# Side-chain changes in a minibinder against an actinomycete flavin reductase

The site on this flavin reductase from Actinomycetes is a patch of strands and loops where nonpolar side chains lie among charged groups and backbone amides. A binder has to cover the nonpolar surface while compensating any polar group that it shields from water.

Target sequence: MTRHSTGLTDRTPPRPPAAAAAGPGPAGTADFTHPDQARQALRRLASGVTVLTVNRDGLRHGTTASAVVALSRDPLVLGVGLSPTSTFATLVRRAGSFSVNVLSAAQSDTAHSFADPHRPLGDAQFASYEWITDPLSGAPLLEGCLSHMSCRVLGWHQVGDHDLLLAEVTGGAHRPDIPLLSFAGRVHTAALTPAPVPQATMPAPSHSEVS

Starting minibinder, 94 residues: SIDEEDEKILAANLFEFFKKMSKAKSEKSADKILEQFYKDLVKDMPNKSKAKSIFKKNRKKIKSYGKFLKKQYGSDSSDQKSFAKQLAKALMKQ

Predicted starting complex, target first:
């Protein structure tokens, strides 16, 4: 026999609501103005993954960064978003130059190593890597990278809880490889297929109109 | 100027060195390429004393750079040329 309880007692007094113990989850349509939705939308802006390296008077340091953006073609300038408390930011302010190691898809472990806040200081960070000194910045250039860039610091701007480092790209090299990508809060190692190139309005070479 | 000419010649010799190093198959071959680079640099550079000083001070660095570029960039000559120019500029400042 199924038996439901119909014993009604006076309602327990409502307890104070927990301060929105769980905010309403989207039930299929995200609230466009919710801050978490804005953060998720921003994370769909794919980026490469880099290790930034610096040498300040023999003290070498590397840090993983995905907040690297090309800004100017002439002069060639990039921007880097950095926490003001990062060791890299502290060292590069004094060094005035640094290197960008653009990671290949094979280098996800490298990305994790240089993102680890407990990584050793100085040259011990590089002990398991092959690297050579960048002749312009003095900083390590890591083997296996998709590309390398030498950078000279141009300036700094506070932007919210981060600093924007502006730098001129003074030298670089690249090779064919698959990039390591940051997308939707994760690191990706997907192969790339070139998108179709739109047809120009000019047709394939035409025959001569003369004769 | 003489210094600009020396830098250009150093860059050209470094570029040829990186090209040869990208094809080296052994450590012994790499050492022979490095010694030939020294001979060619002293022959080609107007300032012979500077050429000898650069090599003596930077022998290990030049070799290490050649081995790194071989592993990293293989035989791509545009990358070798770019690094050769940058390294030449840095070495001339010593």
């Amino acid at each position: 026999m199924t038996r439901h309880s119909t014993g009604l007692t006076d309602r327990t007094p409502p307890r104070p609501p927990a301060a929105a113990a769980a905010g309403p989850g989207p039930a299929g349509t995200a609230d466009f103005t919710h801050p978490d939705q804005a953060r998720q939308a921003l994370r769909r802006l794919a980026s490469g993954v880099t290790v930034l390296t610096v040498n300040r008077d023999g003290l070498r340091h590397g840090t993983t960064a995905s907040a690297v953006v090309a800004l100017s073609r002439d002069p060639l300038v990039l921007g880097v978003g950095l926490s003001p408390t990062s060791t890299f930011a502290t060292l590069v302010r004094r060094a005035g130059s640094f290197s960008v190691n653009v990671l290949s898809a094979a280098q996800s472990d490298t990305a994790h190593s240089f993102a680890d806040p407990h990584r050793p200081l100085g040259d011990a960070q590089f002990a398991s890597y092959e690297w050579i000194t960048d002749p312009l910045s003095g900083a390590p250039l890591l083997e296996g990278c998709l590309s390398h860039m030498s950078c000279r610091v141009l300036g700094w701007h506070q932007v919210g809880d981060h600093d924007l480092l502006l730098a001129e790209v003074t030298g670089g090299a690249h090779r064919p490889d698959i990039p390591l990508l940051s997308f939707a809060g994760r690191v990706h190692t997907a192969a790339l297929t070139p998108a179709p190139v739109p047809q120009a309005t000019m047709p394939a070479p035409s025959h001569s109109e003369v004769s | 100027s003489i210094d600009e000419e020396d830098e250009k010649i150093l860059a050209a010799n470094l570029f040829e060195f990186f090209k040869k190093m990208s094809k080296a198959k052994s450590e012994k071959s790499a050492d022979k390429i490095l010694e030939q680079f020294y001979k060619d640099l002293v022959k080609d550079m107007p300032n012979k004393s500077k050429a000898k000083s650069i090599f003596k001070k930077n022998r290990k660095k030049i070799k290490s750079y050649g081995k790194f570029l071989k592993k990293q960039y293989g035989s791509d000559s545009s990358d070798q040329k770019s690094f050769a120019k940058q390294l030449a500029k840095a070495l001339m400042k010593q």

All structures and changes in binding described here are computed predictions, not measurements.

The starting binder meets the site with helices 3 and 4. Each candidate makes one change to the best design so far and is compared with it. Residues numbered up to 94 in this text belong to the binder, and those with higher numbers belong to the target.

## 1. S64K

For S64K, the predicted binding is improved relative to the starting design. The short serine on helix 3 only grazes target I132. Lysine lays its longer chain against I132 and forms a hydrogen bond with the backbone of W131. Its reach probably suits this position, with the methylene groups covering nonpolar surface and the amine finding a polar partner beyond. S64K is carried forward.

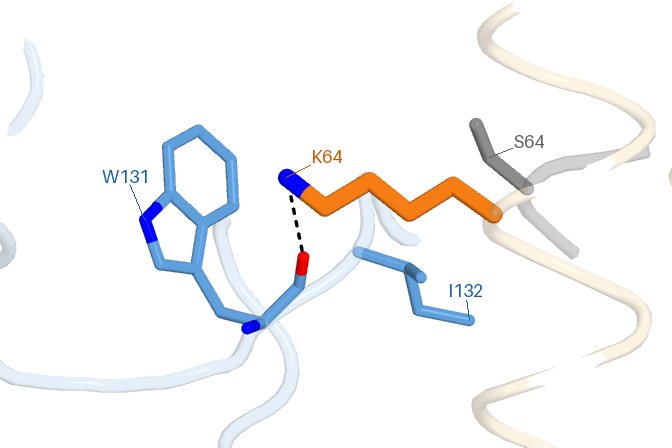
S64K beside target W131 and I132, with the old side chain in gray, the new one in orange and the target residues in blue. Here and below, any dashes link polar atoms that lie close in one sampled model; some don't hold up in repeat predictions, and the text doesn't count them.

## 2. Y73L

Predicted affinity after Y73L stands far below that of the best design so far. Y73, on helix 3, lies against target H148, A173, H174 and R175, and hydrogen bonds to H148 and the backbone of A173. The leucine variant cannot be placed reliably on the target. Leucine is hydrophobic but has neither a flat ring nor a hydroxyl, which suggests that nonpolar character alone is insufficient here. Y73 stays.

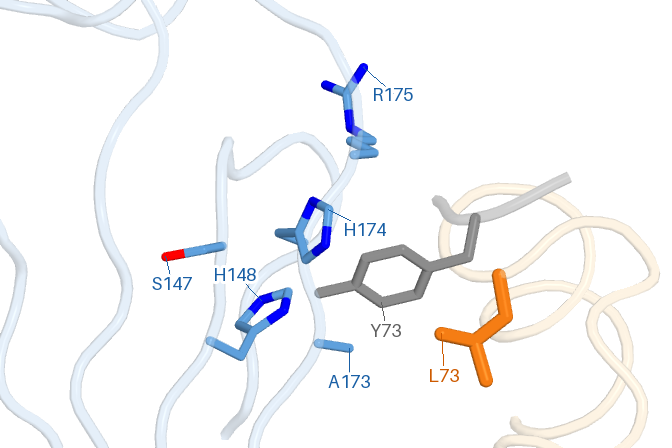
Y73L with target H148, A173, H174 and R175.

## 3. Q72E

If Q72E is applied to the binder, binding is expected to fall sharply. Q72, also on helix 3, hydrogen bonds to the backbone of target loop residues G144 and C145 and rests against H148. With glutamate, no dependable bound structure emerges. Glutamate has nearly the same shape, but it carries a negative charge and cannot donate a hydrogen bond, so the loop probably needs the chemistry of the neutral amide. The change is dropped.

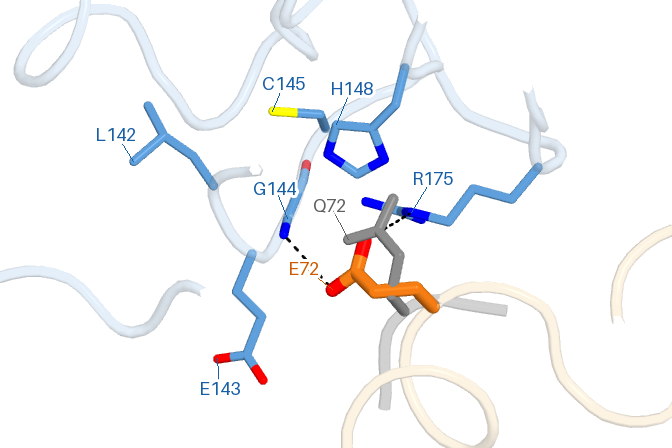
Q72E with target E143, G144, C145 and H148.

## 4. K64M

In this model, K64M appears to leave the binder worse at binding the target. Methionine loses the hydrogen bond that lysine makes to the backbone of target W131, and it only brushes I132. Its contacts thus resemble those of the original serine despite its length. A plausible reading is that the amine of lysine holds the rest of the side chain against I132. K64 is retained.

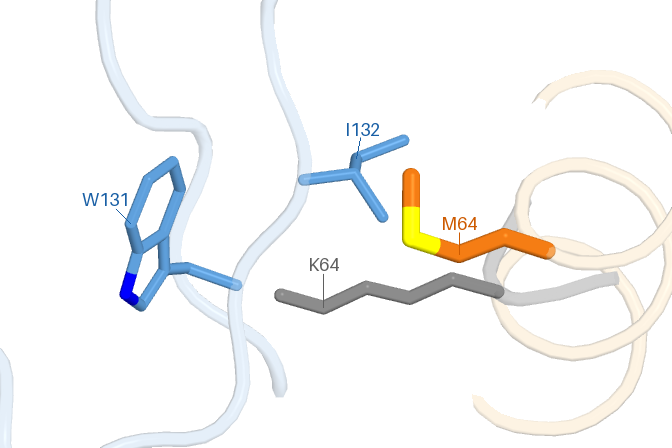
K64M next to target W131 and I132.

## 5. Q86A

The next candidate is Q86A, and the prediction is that it enhances binding. Position 86 lies on helix 4, where glutamine and alanine both sit against target P135 and L136, so the contacts do not explain the gain. Alanine favors helix formation and may cover this nonpolar loop without the cost of removing water from a flexible amide. Q86A is carried forward with S64K.

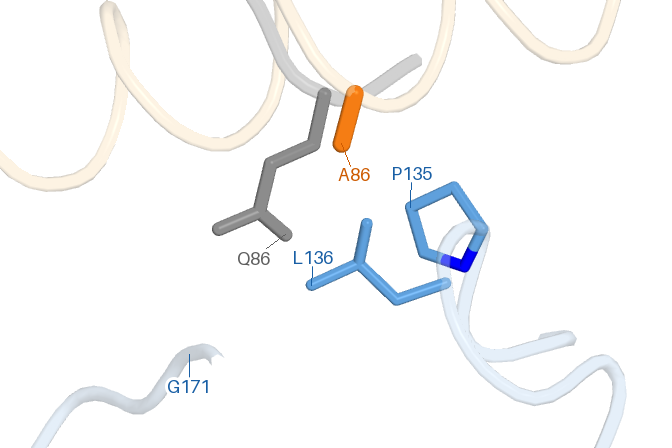
Q86A with target P135, L136 and G171.

## 6. Y73E

For Y73E, the predicted binding is greatly weakened relative to the best design so far. In that design, tyrosine hydrogen bonds to the side chain of target H148 and the backbones of H148 and A173, while also lying along A173, H174 and R175. The placement of the glutamate variant is uncertain. A carboxylate can accept hydrogen bonds, but it offers no aromatic face and is probably costly to bury here. Tyrosine is kept.

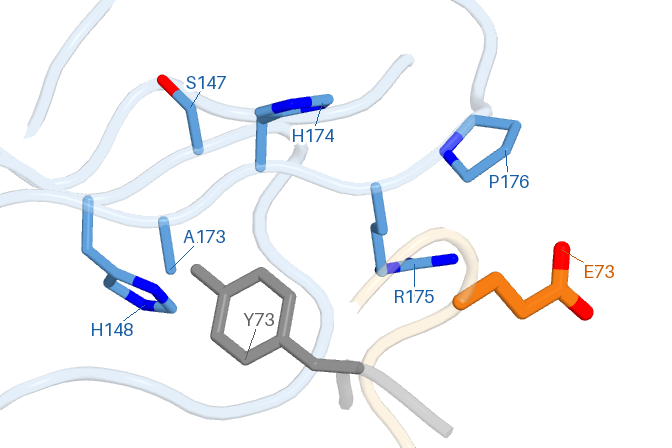
Y73E with target S147, H148 and the stretch from A173 to P176.

## 7. F68A

Modelled affinity after F68A stands far below that of the best design so far. F68 projects from helix 3 into a patch formed by target W131, I132, L141, L142, E143 and H148. Alanine removes the entire ring, and the variant yields no trustworthy complex. A methyl group presumably leaves most of this largely hydrophobic patch uncovered. The change is not adopted.

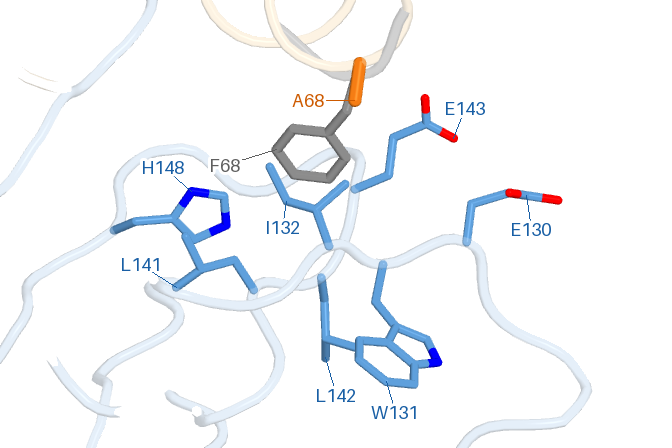
F68A among target W131, I132, L141, L142, E143 and H148.

## 8. F68R

If F68R is applied, binding is predicted to drop steeply. Arginine is large and could in principle pair with target E143, one of the residues that the phenyl ring touches, but the binder finds no convincing position on the target. Bulk alone therefore seems inadequate, and a charged guanidinium group is probably a poor match for the nonpolar I132 and L141. F68 remains.

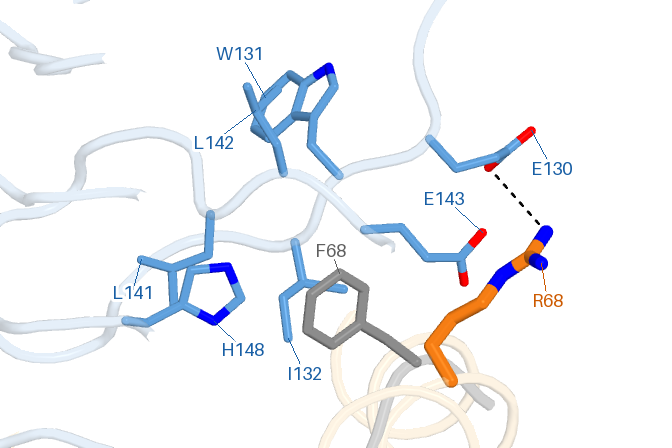
F68R with target W131, I132, L141 and E143.

## 9. Q72V

In this model, Q72V appears to leave the binder much worse at binding the target. Valine touches target E143, but the hydrogen bonds to G144 and C145 and the contact with H148 are gone. The neighboring binder residue Y73 also loses its packing with H148 and H174 and its hydrogen bond to the A173 backbone. A new contact between binder D79 and target A173 does not compensate. Together with Q72E, this suggests that the glutamine amide fastens this part of helix 3 to the loop. Q72 is kept.

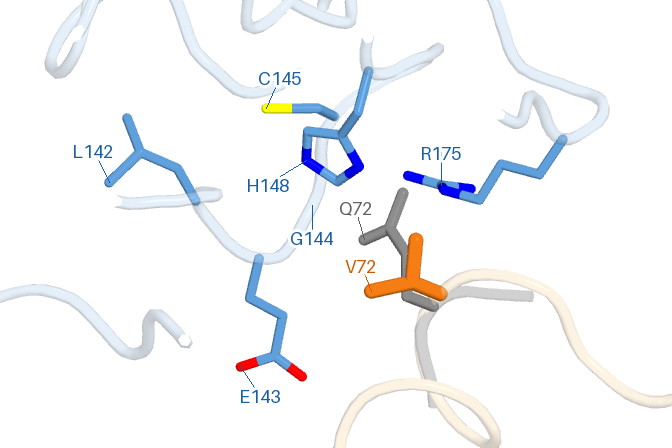
Q72V beside target H148 and the segment from L142 to C145.

## 10. F68L

Turning to F68L, the prediction is that it greatly reduces binding. Leucine preserves hydrophobic character, yet no reliable complex is obtained, so its contacts cannot be assigned. It is smaller than phenylalanine and branched rather than flat. With the alanine and arginine results, this implies that the patch between target W131 and H148 needs the size and shape of the ring as well as a nonpolar surface. Phenylalanine stays.

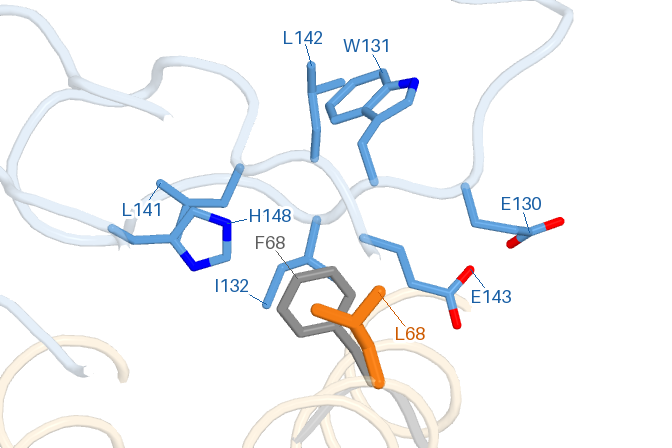
F68L with target W131, I132, L141, L142 and H148.

## 11. Y73R

For Y73R, the computed binding is much weaker than that of the best design so far. Arginine keeps a hydrogen bond to target H148 and still touches A173. It gives up the backbone hydrogen bonds of tyrosine and the packing against H148, H174 and R175, while binder F68 loses contact with W131. The flexible chain seems to replace only part of what the ring provides, and its charge may be unfavorable near R175. The change is discarded.

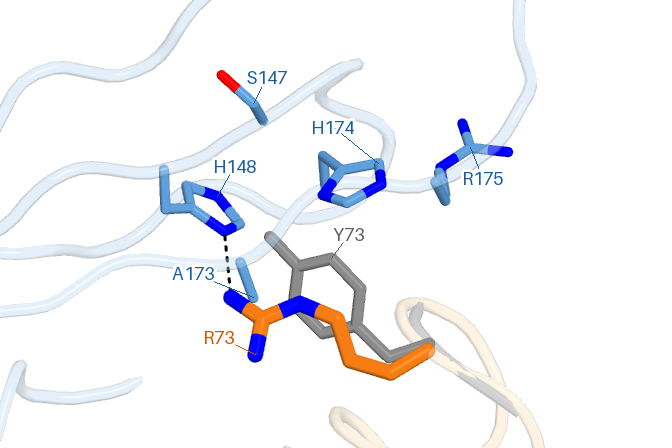
Y73R beside target H148, A173, H174 and R175.

## 12. Y73N

Expected affinity after Y73N lies far below that of the best design so far. Asparagine makes only glancing contact with target R175 and P176 and reproduces none of the hydrogen bonds of tyrosine. Its amide is probably too short to reach the same partners. The nonpolar, acidic, basic and neutral polar replacements all point to a need for ring and hydroxyl together, although none separates their contributions. Y73 is retained.

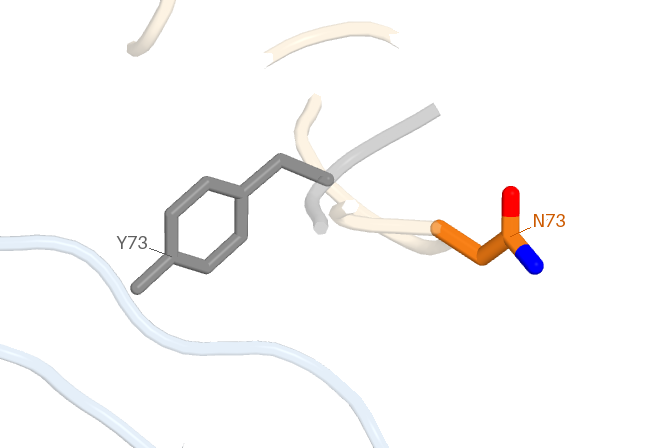
Y73N, with the old binder superimposed on the new pose and no target residue near enough to be drawn.

## 13. Y65S

If Y65S is applied, predicted binding stays about flat. Y65, on helix 3, rests on target I132 and hydrogen bonds to the backbone of T133, whereas serine only skims I132. These interactions apparently bring little net benefit, perhaps because they only repay the cost of ordering and desolvating the tyrosine. A residue can therefore look well engaged and still be replaceable. With no clear gain, the change is not carried forward.

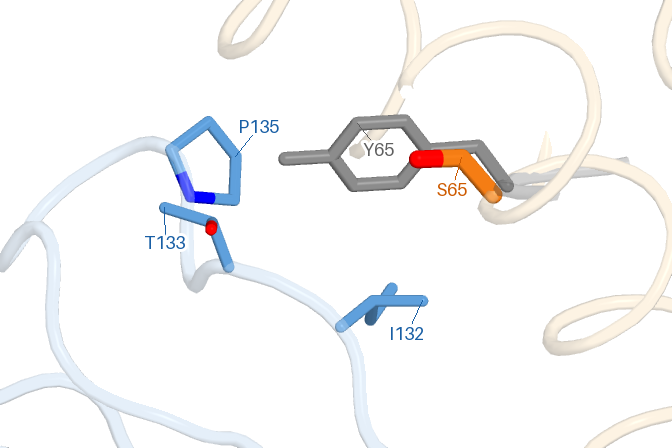
Y65S with target I132, T133 and P135.

## 14. Y65D

In this model, Y65D appears to leave the binder better at binding the target. Like serine, aspartate scarcely reaches target I132 and lacks the hydrogen bond to T133. Binder Y73 also loses its packing against H148 and R175 and its hydrogen bond to the A173 backbone, so the contacts do not account for the improvement. Because shortening the side chain to serine makes little difference, the negative charge may be responsible, perhaps through longer-range electrostatics or an effect within the lysine-rich helix. Y65D joins S64K + Q86A.

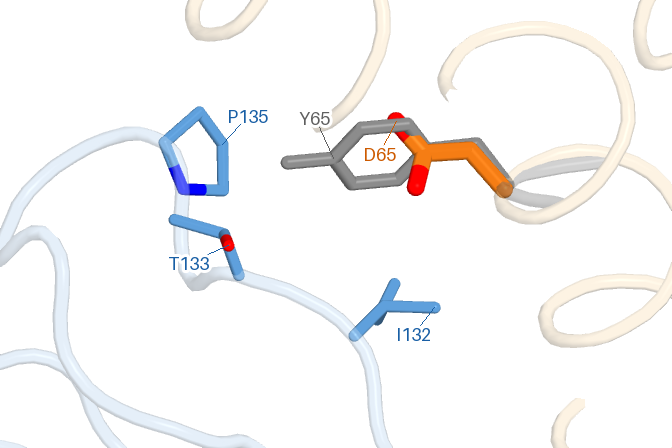
Y65D near target I132, T133 and P135.

## 15. D79V

With D79V, the prediction is enhanced binding. Aspartate and valine at this helix 4 position both contact target A173, but valine offers the alanine methyl group a nonpolar partner in place of a carboxylate. Binder Y73 also regains its packing against H148 and R175 and its hydrogen bond to the A173 backbone. The gain may come from the better local match, the reseated tyrosine or both. D79V is kept.

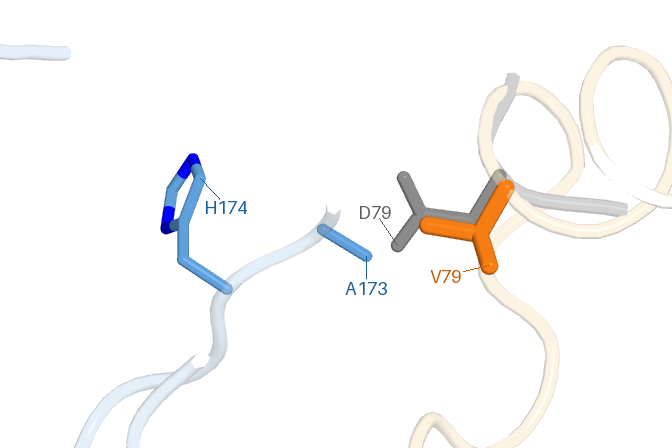
D79V with target A173 and H174.

## The resulting design and what the target favors

The best design overall is S64K + Y65D + D79V + Q86A. Its predicted binding is far better than that of the starting design, and its interface is modelled with confidence.

Final sequence: SIDEEDEKILAANLFEFFKKMSKAKSEKSADKILEQFYKDLVKDMPNKSKAKSIFKKNRKKIKKDGKFLKKQYGSDSSVQKSFAKALAKALMKQ

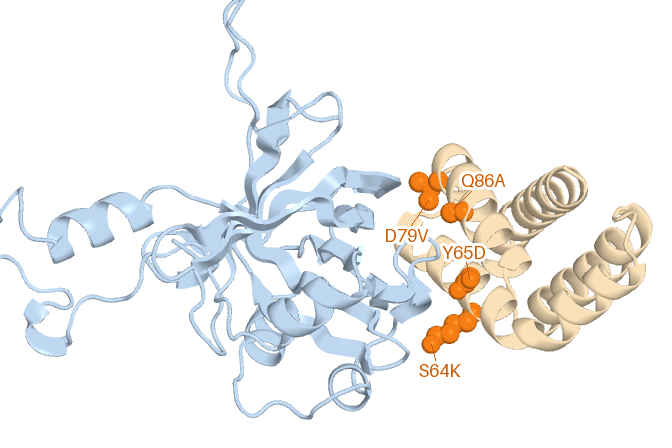
The final complex, with the target in pale blue, the binder in pale orange and the side chains of S64K + Y65D + D79V + Q86A as orange spheres.

The predictions favor an interface carried by F68, Q72 and Y73 on binder helix 3. Position 68 calls for an aromatic ring on the patch around target W131, I132 and L141. Position 72 calls for a neutral amide that reaches the backbone of G144 and C145, and position 73 for a tyrosine that lies along A173 to R175 and hydrogen bonds to H148 and A173.

Around this core, the predictions prefer lysine at 64, reaching the W131 backbone, over serine or methionine. On helix 4 they favor small nonpolar residues, with valine at 79 against A173 and alanine at 86 against P135 and L136. Position 65 needs no ring and does best with aspartate, for reasons that remain unclear. Binder K71 forms a salt bridge with E143, F83 touches I132 and P135, and L87 touches P135, but these positions are untested.

The changes to avoid are those that shrink or charge F68, replace the Q72 amide with an acid or a small hydrophobic group, or exchange Y73 for a nonaromatic residue. Even the seemingly conservative F68L and Q72E bring large predicted losses in binding.